# Shaping a minibinder around Gar1

Gar1 is a protein of the H/ACA RNA-protein complex, which converts uridine in RNA to pseudouridine. Our target is the version from Fervidicoccus fontis, and our binder is a helical miniprotein of 78 residues.

Target sequence: MVKVLLKKLGVIEKVATNNLLLVKITDSKNIPNIGNRVLLPDFRGFGKVMDVIGNVNNPYAVIKPFKKEEDLSKYIGQVLLVDERTFTSRKKK

Starting binder: SEGASEEEKERARRRIYEIRRKAFGNLPEPPTVKRAIRQLERLLEYRESGSLDPELAAEFGELISKDEIRSLLAILNQ

Structure prediction before any mutation:
Amino acid sequence: MVKVLLKKLGVIEKVATNNLLLVKITDSKNIPNIGNRVLLPDFRGFGKVMDVIGNVNNPYAVIKPFKKEEDLSKYIGQVLLVDERTFTSRKKK
Amino acid sequence: SEGASEEEKERARRRIYEIRRKAFGNLPEPPTVKRAIRQLERLLEYRESGSLDPELAAEFGELISKDEIRSLLAILNQ
Repeated sequence: MVKVLLKKLGVIEKVATNNLLLVKITDSKNIPNIGNRVLLPDFRGFGKVMDVIGNVNNPYAVIKPFKKEEDLSKYIGQVLLVDERTFTSRKKK
Repeated sequence: SEGASEEEKERARRRIYEIRRKAFGNLPEPPTVKRAIRQLERLLEYRESGSLDPELAAEFGELISKDEIRSLLAILNQ
């Protein structure tokens, strides 16, 4: 069984090339996995994690929105959420 | 019966907006009735299914009870 756990990812800091966003990761100890789904603060699906870049003390998530938009700058300053996949263990077989 | 007044629905829409602002910071605009319903439904689902990480679960627990979420949904669906 796979269970998702919704977490804060970080704050959208800037727009990058090729319709991408850079998110400053709030907790450098909780790095998302590539492919994780990200959501807006209203719980709508927004895009996915394409990469994690930067140094170990200052990581950024590279996010590709599902919808191509002409102006991504309107998202700067907003928090994104991430669905982290987890596996539930079985206690009895 | 006519259901909830426009003023009651306005207060309910603003309540979920303020809760999200407290949790996530400034947001671009308050939701419509439809969007407010979906936001409350999603939040209730996350809380009931245990799908919020502990920090986020604690934060929403301080801001709104599950009973209040249900009450707001009842108002907005009238």

The site on Gar1 includes a stretch running from V4 to K8, a loop from P41 to R44, and a nearby strand carrying Q78, V79 and L81. Every structure and outcome here is computed, and nothing has been measured. Each step mutates the template, meaning the best design so far, and is judged against it.

## The helices facing Gar1's F43 loop

Step 1 changes F to L at position 24, in the binder's first helix, where the ring lies against Gar1's K8, P41, F43, V79 and L81. The mutation is a large setback for predicted binding. Leucine still reaches K8, P41 and V79 but lets go of F43 and L81, and binder L56 loses target L6. That thinner packing may be costly in these particular surroundings. The starting design remains the template.

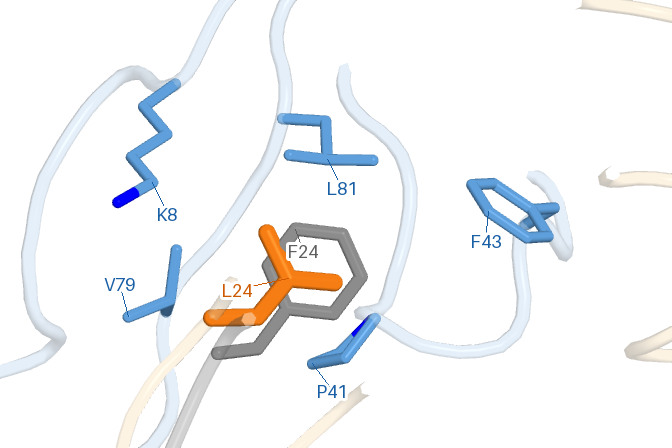
F to L at position 24 beside Gar1's K8, P41, F43, V79 and L81, with the old side chain gray, the new one orange and target residues blue. In every panel, a dashed line is a polar contact in that particular model; the text counts only contacts that most of the models share.

Step 2 alters the second helix: R to Q at position 42, L to M at 43 and Y to F at 46. All the original residues touch Gar1's F43, with R42 also hydrogen bonding to its backbone and Y46 reaching target L6. When these mutations enter the template, predicted binding declines sharply. The replacements keep the packing, but the hydrogen bond disappears, and binder A23 and F24 lose target K8. The blame cannot be divided, and none is kept.

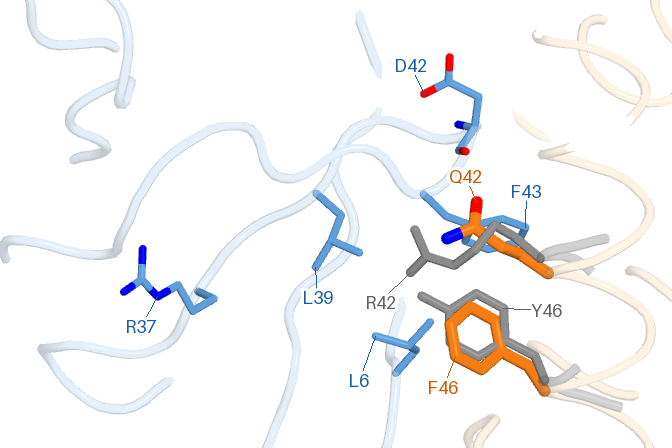
Y to F at position 46 and R to Q at 42, with Gar1's L6, R37, L39, D42 and F43.

Step 3 tries R to I at position 42 alone, replacing the arginine that both packs against and hydrogen bonds to Gar1's F43. Versus the template, this variant is predicted to bind far worse. Isoleucine touches F43 but cannot donate a side-chain hydrogen bond. Since glutamine also missed that bond, arginine's long reach and polar tip probably matter here, and R42 stays.

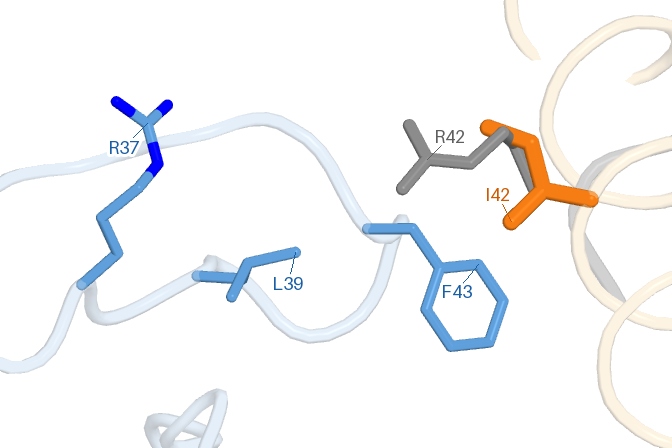
R to I at position 42, with Gar1's R37, L39 and F43.

Step 4 changes R to Y at position 35, where the second helix holds a positive charge close to Gar1's positive R44. Modelled recognition of the target is much poorer than in the template. Tyrosine packs on R44, but the binder shifts: its F24 leaves target F43, while its F60 arrives there. Removing an apparent repulsion seems to disturb the wider fit, so the mutation is dropped.

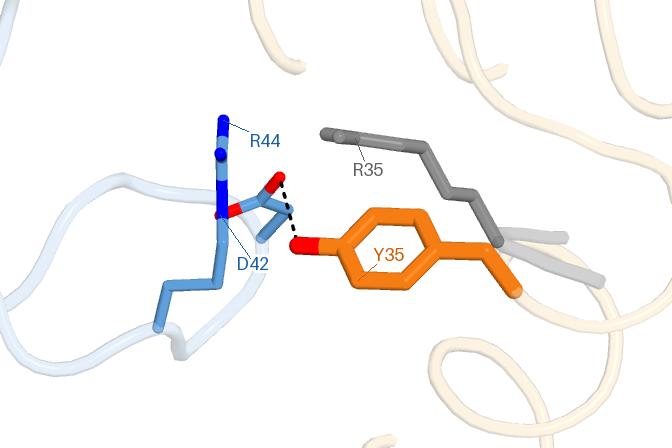
R to Y at position 35, with Gar1's D42 and R44.

Step 5 combines R to I at position 20, F to I at 24 and Q to F at 39. Binder R20 and Q39 both rest on Gar1's D42, while F24 spans the patch from K8 to L81. Together, the mutations are an improvement for predicted binding.

I20 now covers target P41 and D42, I24 holds P41, V79 and L81, and F39 lies on D42 and F43. Binder L27 and F60 also gain contacts with D42 and F43, respectively. Broader nonpolar cover of this loop may make up for losing the ring at 24, though no single mutation can claim the gain. All three enter the template.

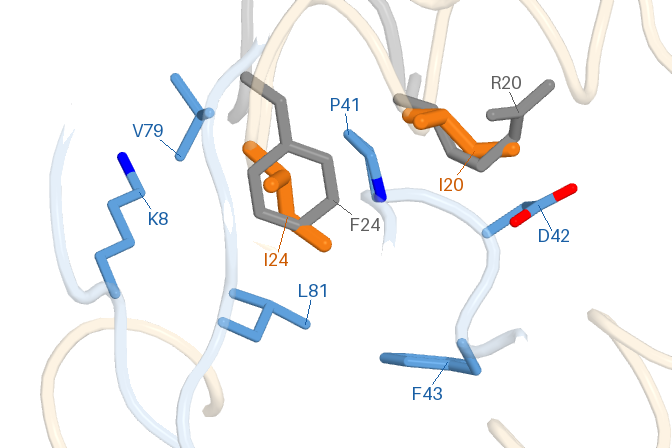
F to I at position 24 and R to I at 20, with Gar1's K8, P41, D42, F43, V79 and L81.

## Around Gar1's L6 strand

Step 6 changes G to K at position 25, Y to L at 46 and L to A at 56. The loop glycine only grazes Gar1's P41 and V79, Y46 packs on L6 and F43, and L56, in the third helix, leans on K7 and K8. Predicted binding falls steeply. K25 reaches target G77 and Q78 and L46 keeps the tyrosine's partners, but A56 scarcely meets the strand, and binder A23 trades its backbone hydrogen bond with K8 for one with Q78. The new contacts apparently fail to repay the losses, and the template stands.

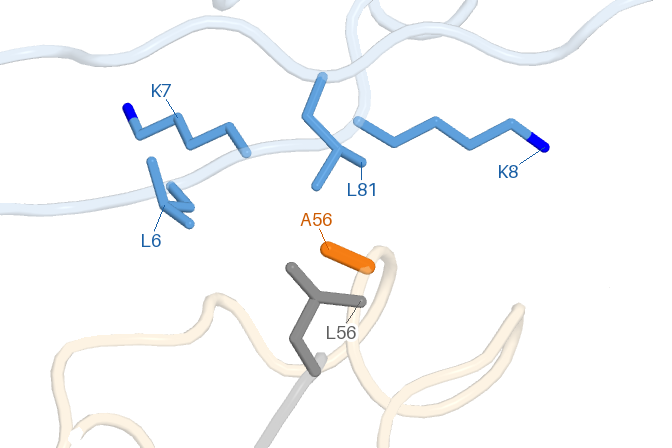
L to A at position 56, with Gar1's L6, K7, K8 and L81.

Step 7 again makes G to K at position 25 and L to A at 56, now with L to R at 43, whose leucine sits against Gar1's F43. Versus the template, this combination is predicted to bind far worse and is discarded. The model finds no reliable placement for the binder, so there are no contacts to interpret. A charge in a nonpolar contact could be costly, but the other mutations are suspects too.

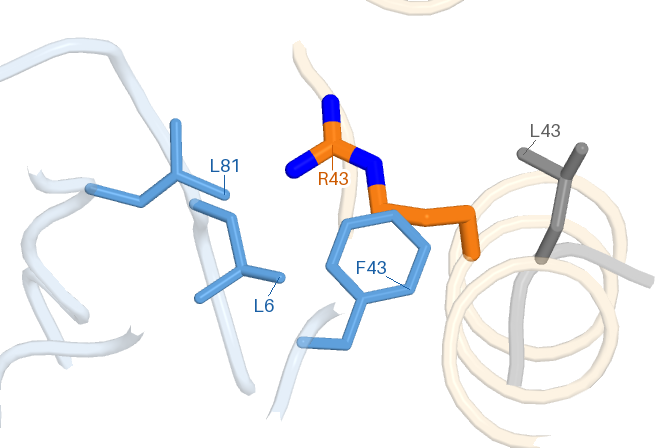
L to R at position 43, with the variant laid onto the template's pose beside Gar1's L6, F43 and L81.

Step 8 changes D to V at position 53, in a binder loop. The aspartate touches Gar1's K7, and its backbone hydrogen bonds to the backbone of L6. Modelled recognition of the target improves over the template. Valine keeps that bond and packs along L5, L6 and K7. A branched, nonpolar side chain probably suits this strand-like pairing better than an acid, even with a lysine nearby. V53 joins the template.

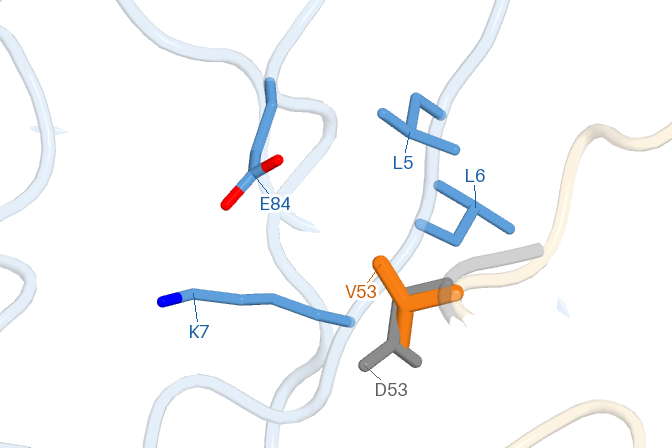
D to V at position 53, with Gar1's L5, L6, K7 and E84.

Step 9 brings Y to L at position 46, V to E at 53 and I to F at 64. Y46 touches Gar1's L6 and F43, V53 lines L5 through K7, and I64 has no lasting target contact. The set is a setback for predicted binding. L46 loses L6, E53 keeps its backbone bond but packs only on K7, and F64 finds no partner. Binder L52 also leaves target F43. Reduced packing around L6 is a plausible cause, consistent with step 8, and the template is unchanged.

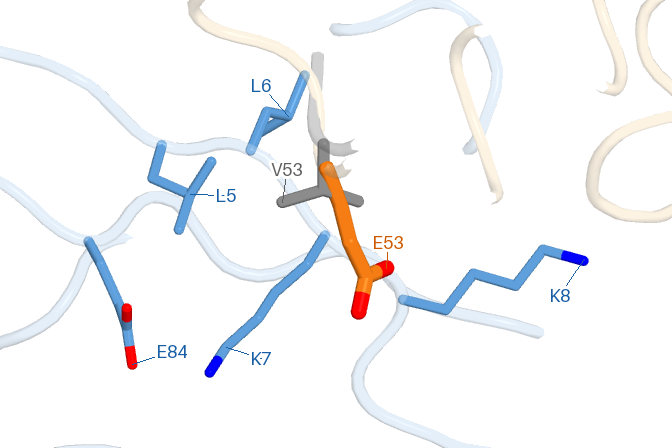
V to E at position 53, with Gar1's L5, L6, K7, K8 and E84.

## Over Gar1's P41, D42 and F43

Step 10 makes I to R at position 20, L to V at 27 and F to W at 39. I20 and the loop residue L27 both cover Gar1's P41 and D42, and F39 covers D42 and F43. With these mutations, predicted binding declines sharply. W39 keeps its packing and adds a hydrogen bond to P41's backbone, but R20 only brushes the loop and V27 has no stable contact. Binder I24 also slips off target V79 and L81. The lost cover likely outweighs the new bond, and the set is dropped.

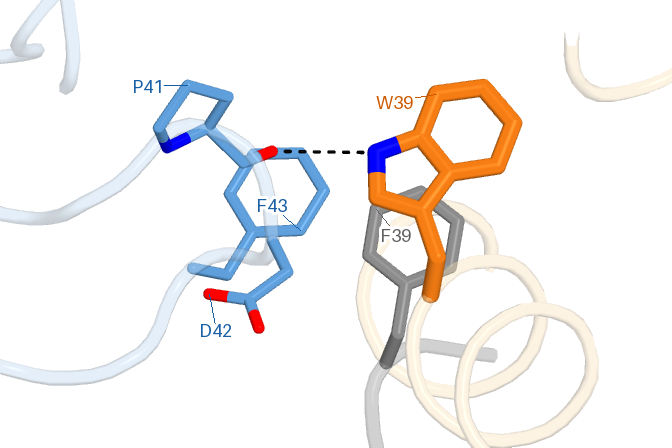
F to W at position 39, with Gar1's P41, D42 and F43.

Step 11 changes F to L at position 39, L to M at 43 and L to E at 56. The first two residues press on Gar1's F43, with F39 also on D42, while L56 now sits only loosely beside L6, K7, K8 and L81. The variant is predicted to bind far worse than the template, which stays. No dependable pose emerges, so contacts cannot explain the result or single out a mutation.

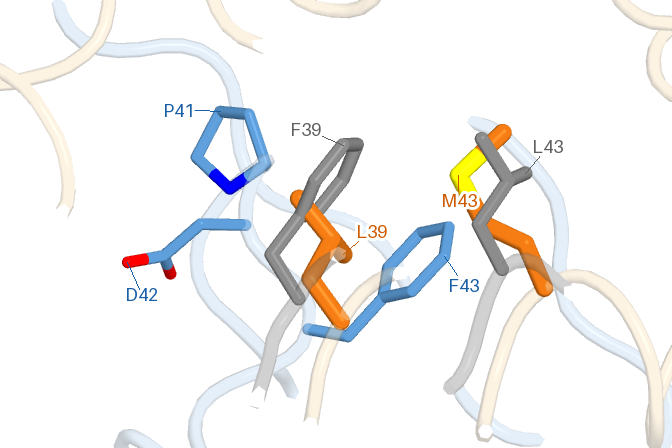
F to L at position 39 and L to M at 43, with Gar1's P41, D42 and F43.

Step 12 combines L to T at position 27, R to Y at 35 and F to H at 39. The original residues follow Gar1's loop, with L27 on P41 and D42, R35 on R44, and F39 on D42 and F43. Modelled recognition is much poorer, and nothing is carried forward. T27 retains only P41, Y35 packs on R44, and H39 hydrogen bonds to D42 but gives up F43. Tyrosine at 35 was costly alone in step 4, so it may contribute here too.

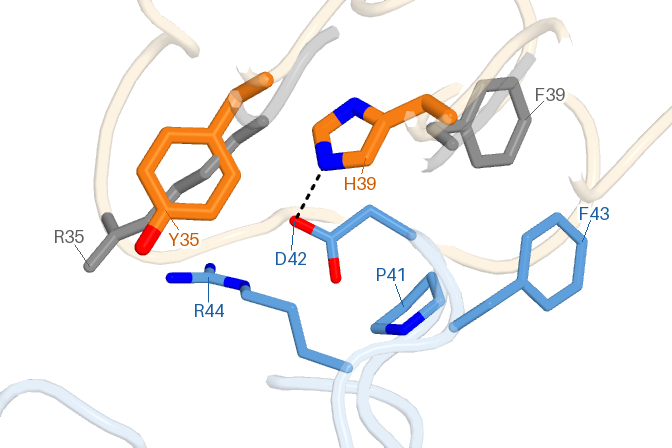
F to H at position 39 and R to Y at 35, with Gar1's P41, D42, F43 and R44.

Step 13 tests F to S at position 39 alone, removing the ring from Gar1's D42 and F43. This is a roughly neutral change for predicted binding. Serine hydrogen bonds to D42's backbone, and binder I24 picks up target F43 as binder L52 loses it. These exchanges may compensate for the ring, which warns against blaming position 39 for the preceding results. The template keeps F39.

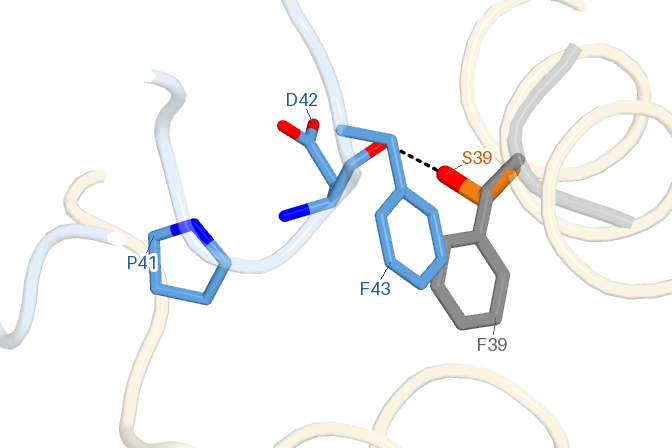
F to S at position 39, with Gar1's P41, D42 and F43.

## From Gar1's V4 to K8

Step 14 changes A to Q at position 23, where the first helix's backbone hydrogen bonds to Gar1's K8. Predicted binding drops steeply. The bond is gone, and glutamine makes only glancing contact with P41 and V79. Although binder L56 gains packing, I24 loses target V79 and L81, and L27 loses P41. The longer side chain probably keeps the helix from seating closely, so A23 stays.

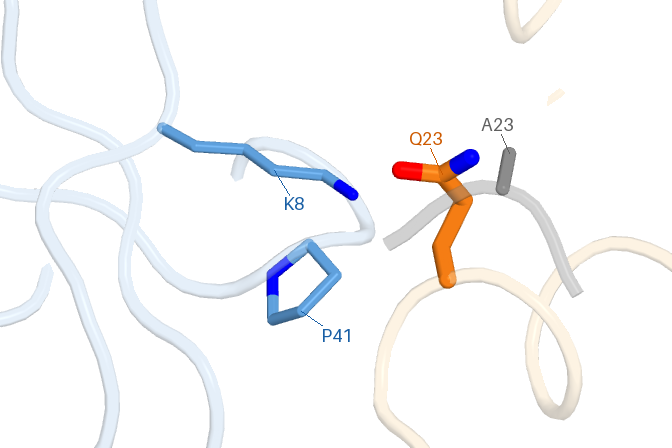
A to Q at position 23, with Gar1's K8 and P41.

Step 15 changes S to F at position 51. This loop serine packs on Gar1's V4 and hydrogen bonds to its backbone, while pairing backbone to backbone with L6. Versus the template, the variant is predicted to bind worse. Phenylalanine preserves the packing and the pairing but loses the bond to V4, and neighboring binder L52 leaves target F43. The small hydroxyl seems more useful than extra bulk, and S51 is retained.

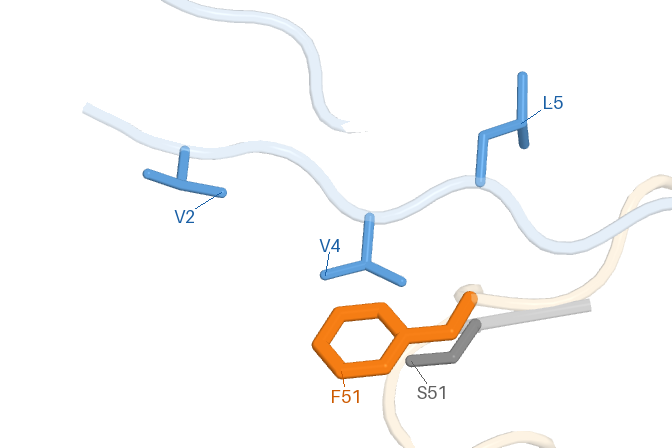
S to F at position 51, with Gar1's V2, V4 and L5.

Step 16 makes I to A at position 24, trimming a side chain that rests on Gar1's P41, V79 and L81. Modelled recognition is about equal to the template's. Alanine keeps only P41, but binder L27 gains a backbone hydrogen bond to target Q78 and binder L56 packs on target L6. These may offset the loss, suggesting that the need for bulk at 24 depends on its surroundings. I24 remains.

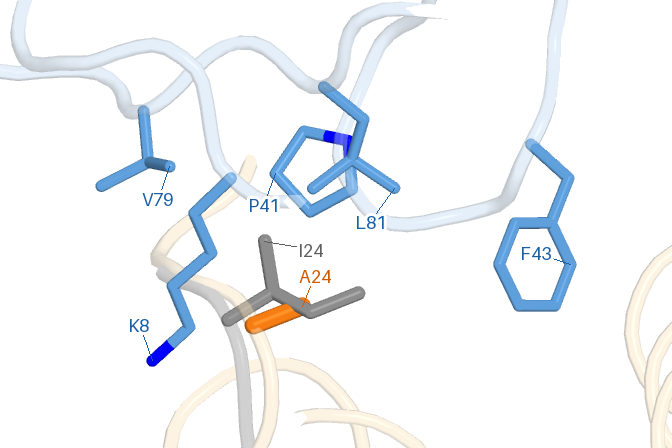
I to A at position 24, with Gar1's K8, P41, F43, V79 and L81.

Step 17 changes E to K at position 59, reversing a third-helix charge that forms a salt bridge with Gar1's K8. Predicted binding holds about steady. The lysine makes no lasting target contact, so the bridge apparently adds little, as often happens when water competes for charged groups. The template keeps E59.

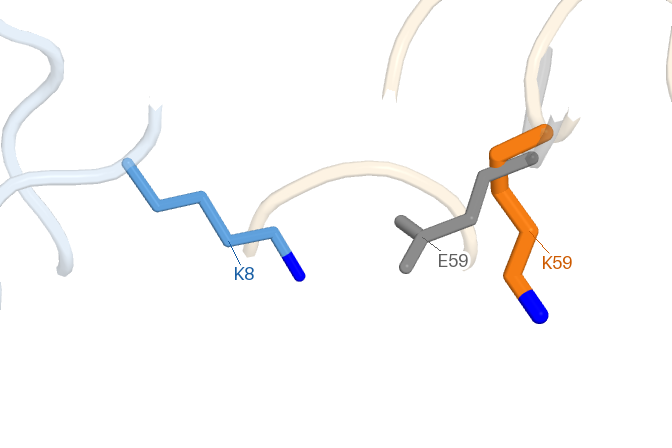
E to K at position 59, with Gar1's K8.

## The whole interface

The best design comes from step 8 and carries I20, I24, F39 and V53. It is predicted to bind better than the start, with a confidently modelled interface.

Final binder: SEGASEEEKERARRRIYEIIRKAIGNLPEPPTVKRAIRFLERLLEYRESGSLVPELAAEFGELISKDEIRSLLAILNQ

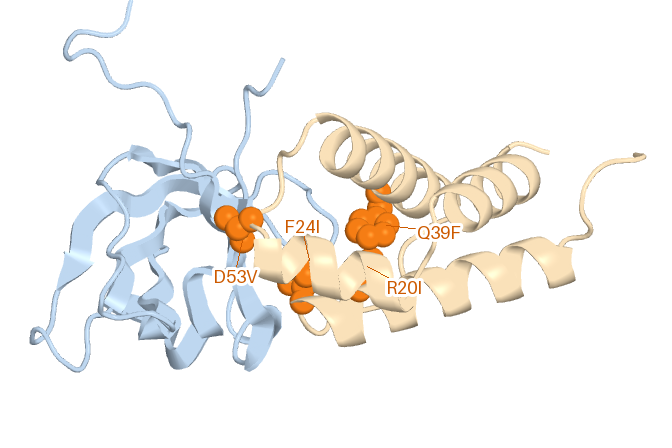
The final complex, with Gar1 pale blue, the binder pale orange and side chains that differ from the start as orange spheres.

The predictions favor broad nonpolar cover of Gar1's P41 to F43 loop. Binder I20 and L27 lie over P41 and D42, while F39, R42, L43, Y46, L52 and F60 gather around F43. Several of these were mutated only in groups, and some not at all, so their individual worth is uncertain. Along the target's L6 strand, the predictions favor backbone pairing, with a small hydrogen-bonding serine at binder position 51 and a nonpolar valine at 53.

They also favor a small residue at binder position 23 and arginine at 35 and 42, although R42's hydrogen bond is absent from the final model. There is more freedom at 24, 39 and 59, where alanine, serine and lysine, respectively, are each tolerated alone in the final design. The choices to avoid, by these predictions, are glutamine at 23, tyrosine at 35, isoleucine at 42, a bulky ring at 51, an acid at 53, and combinations that strip packing from several places at once.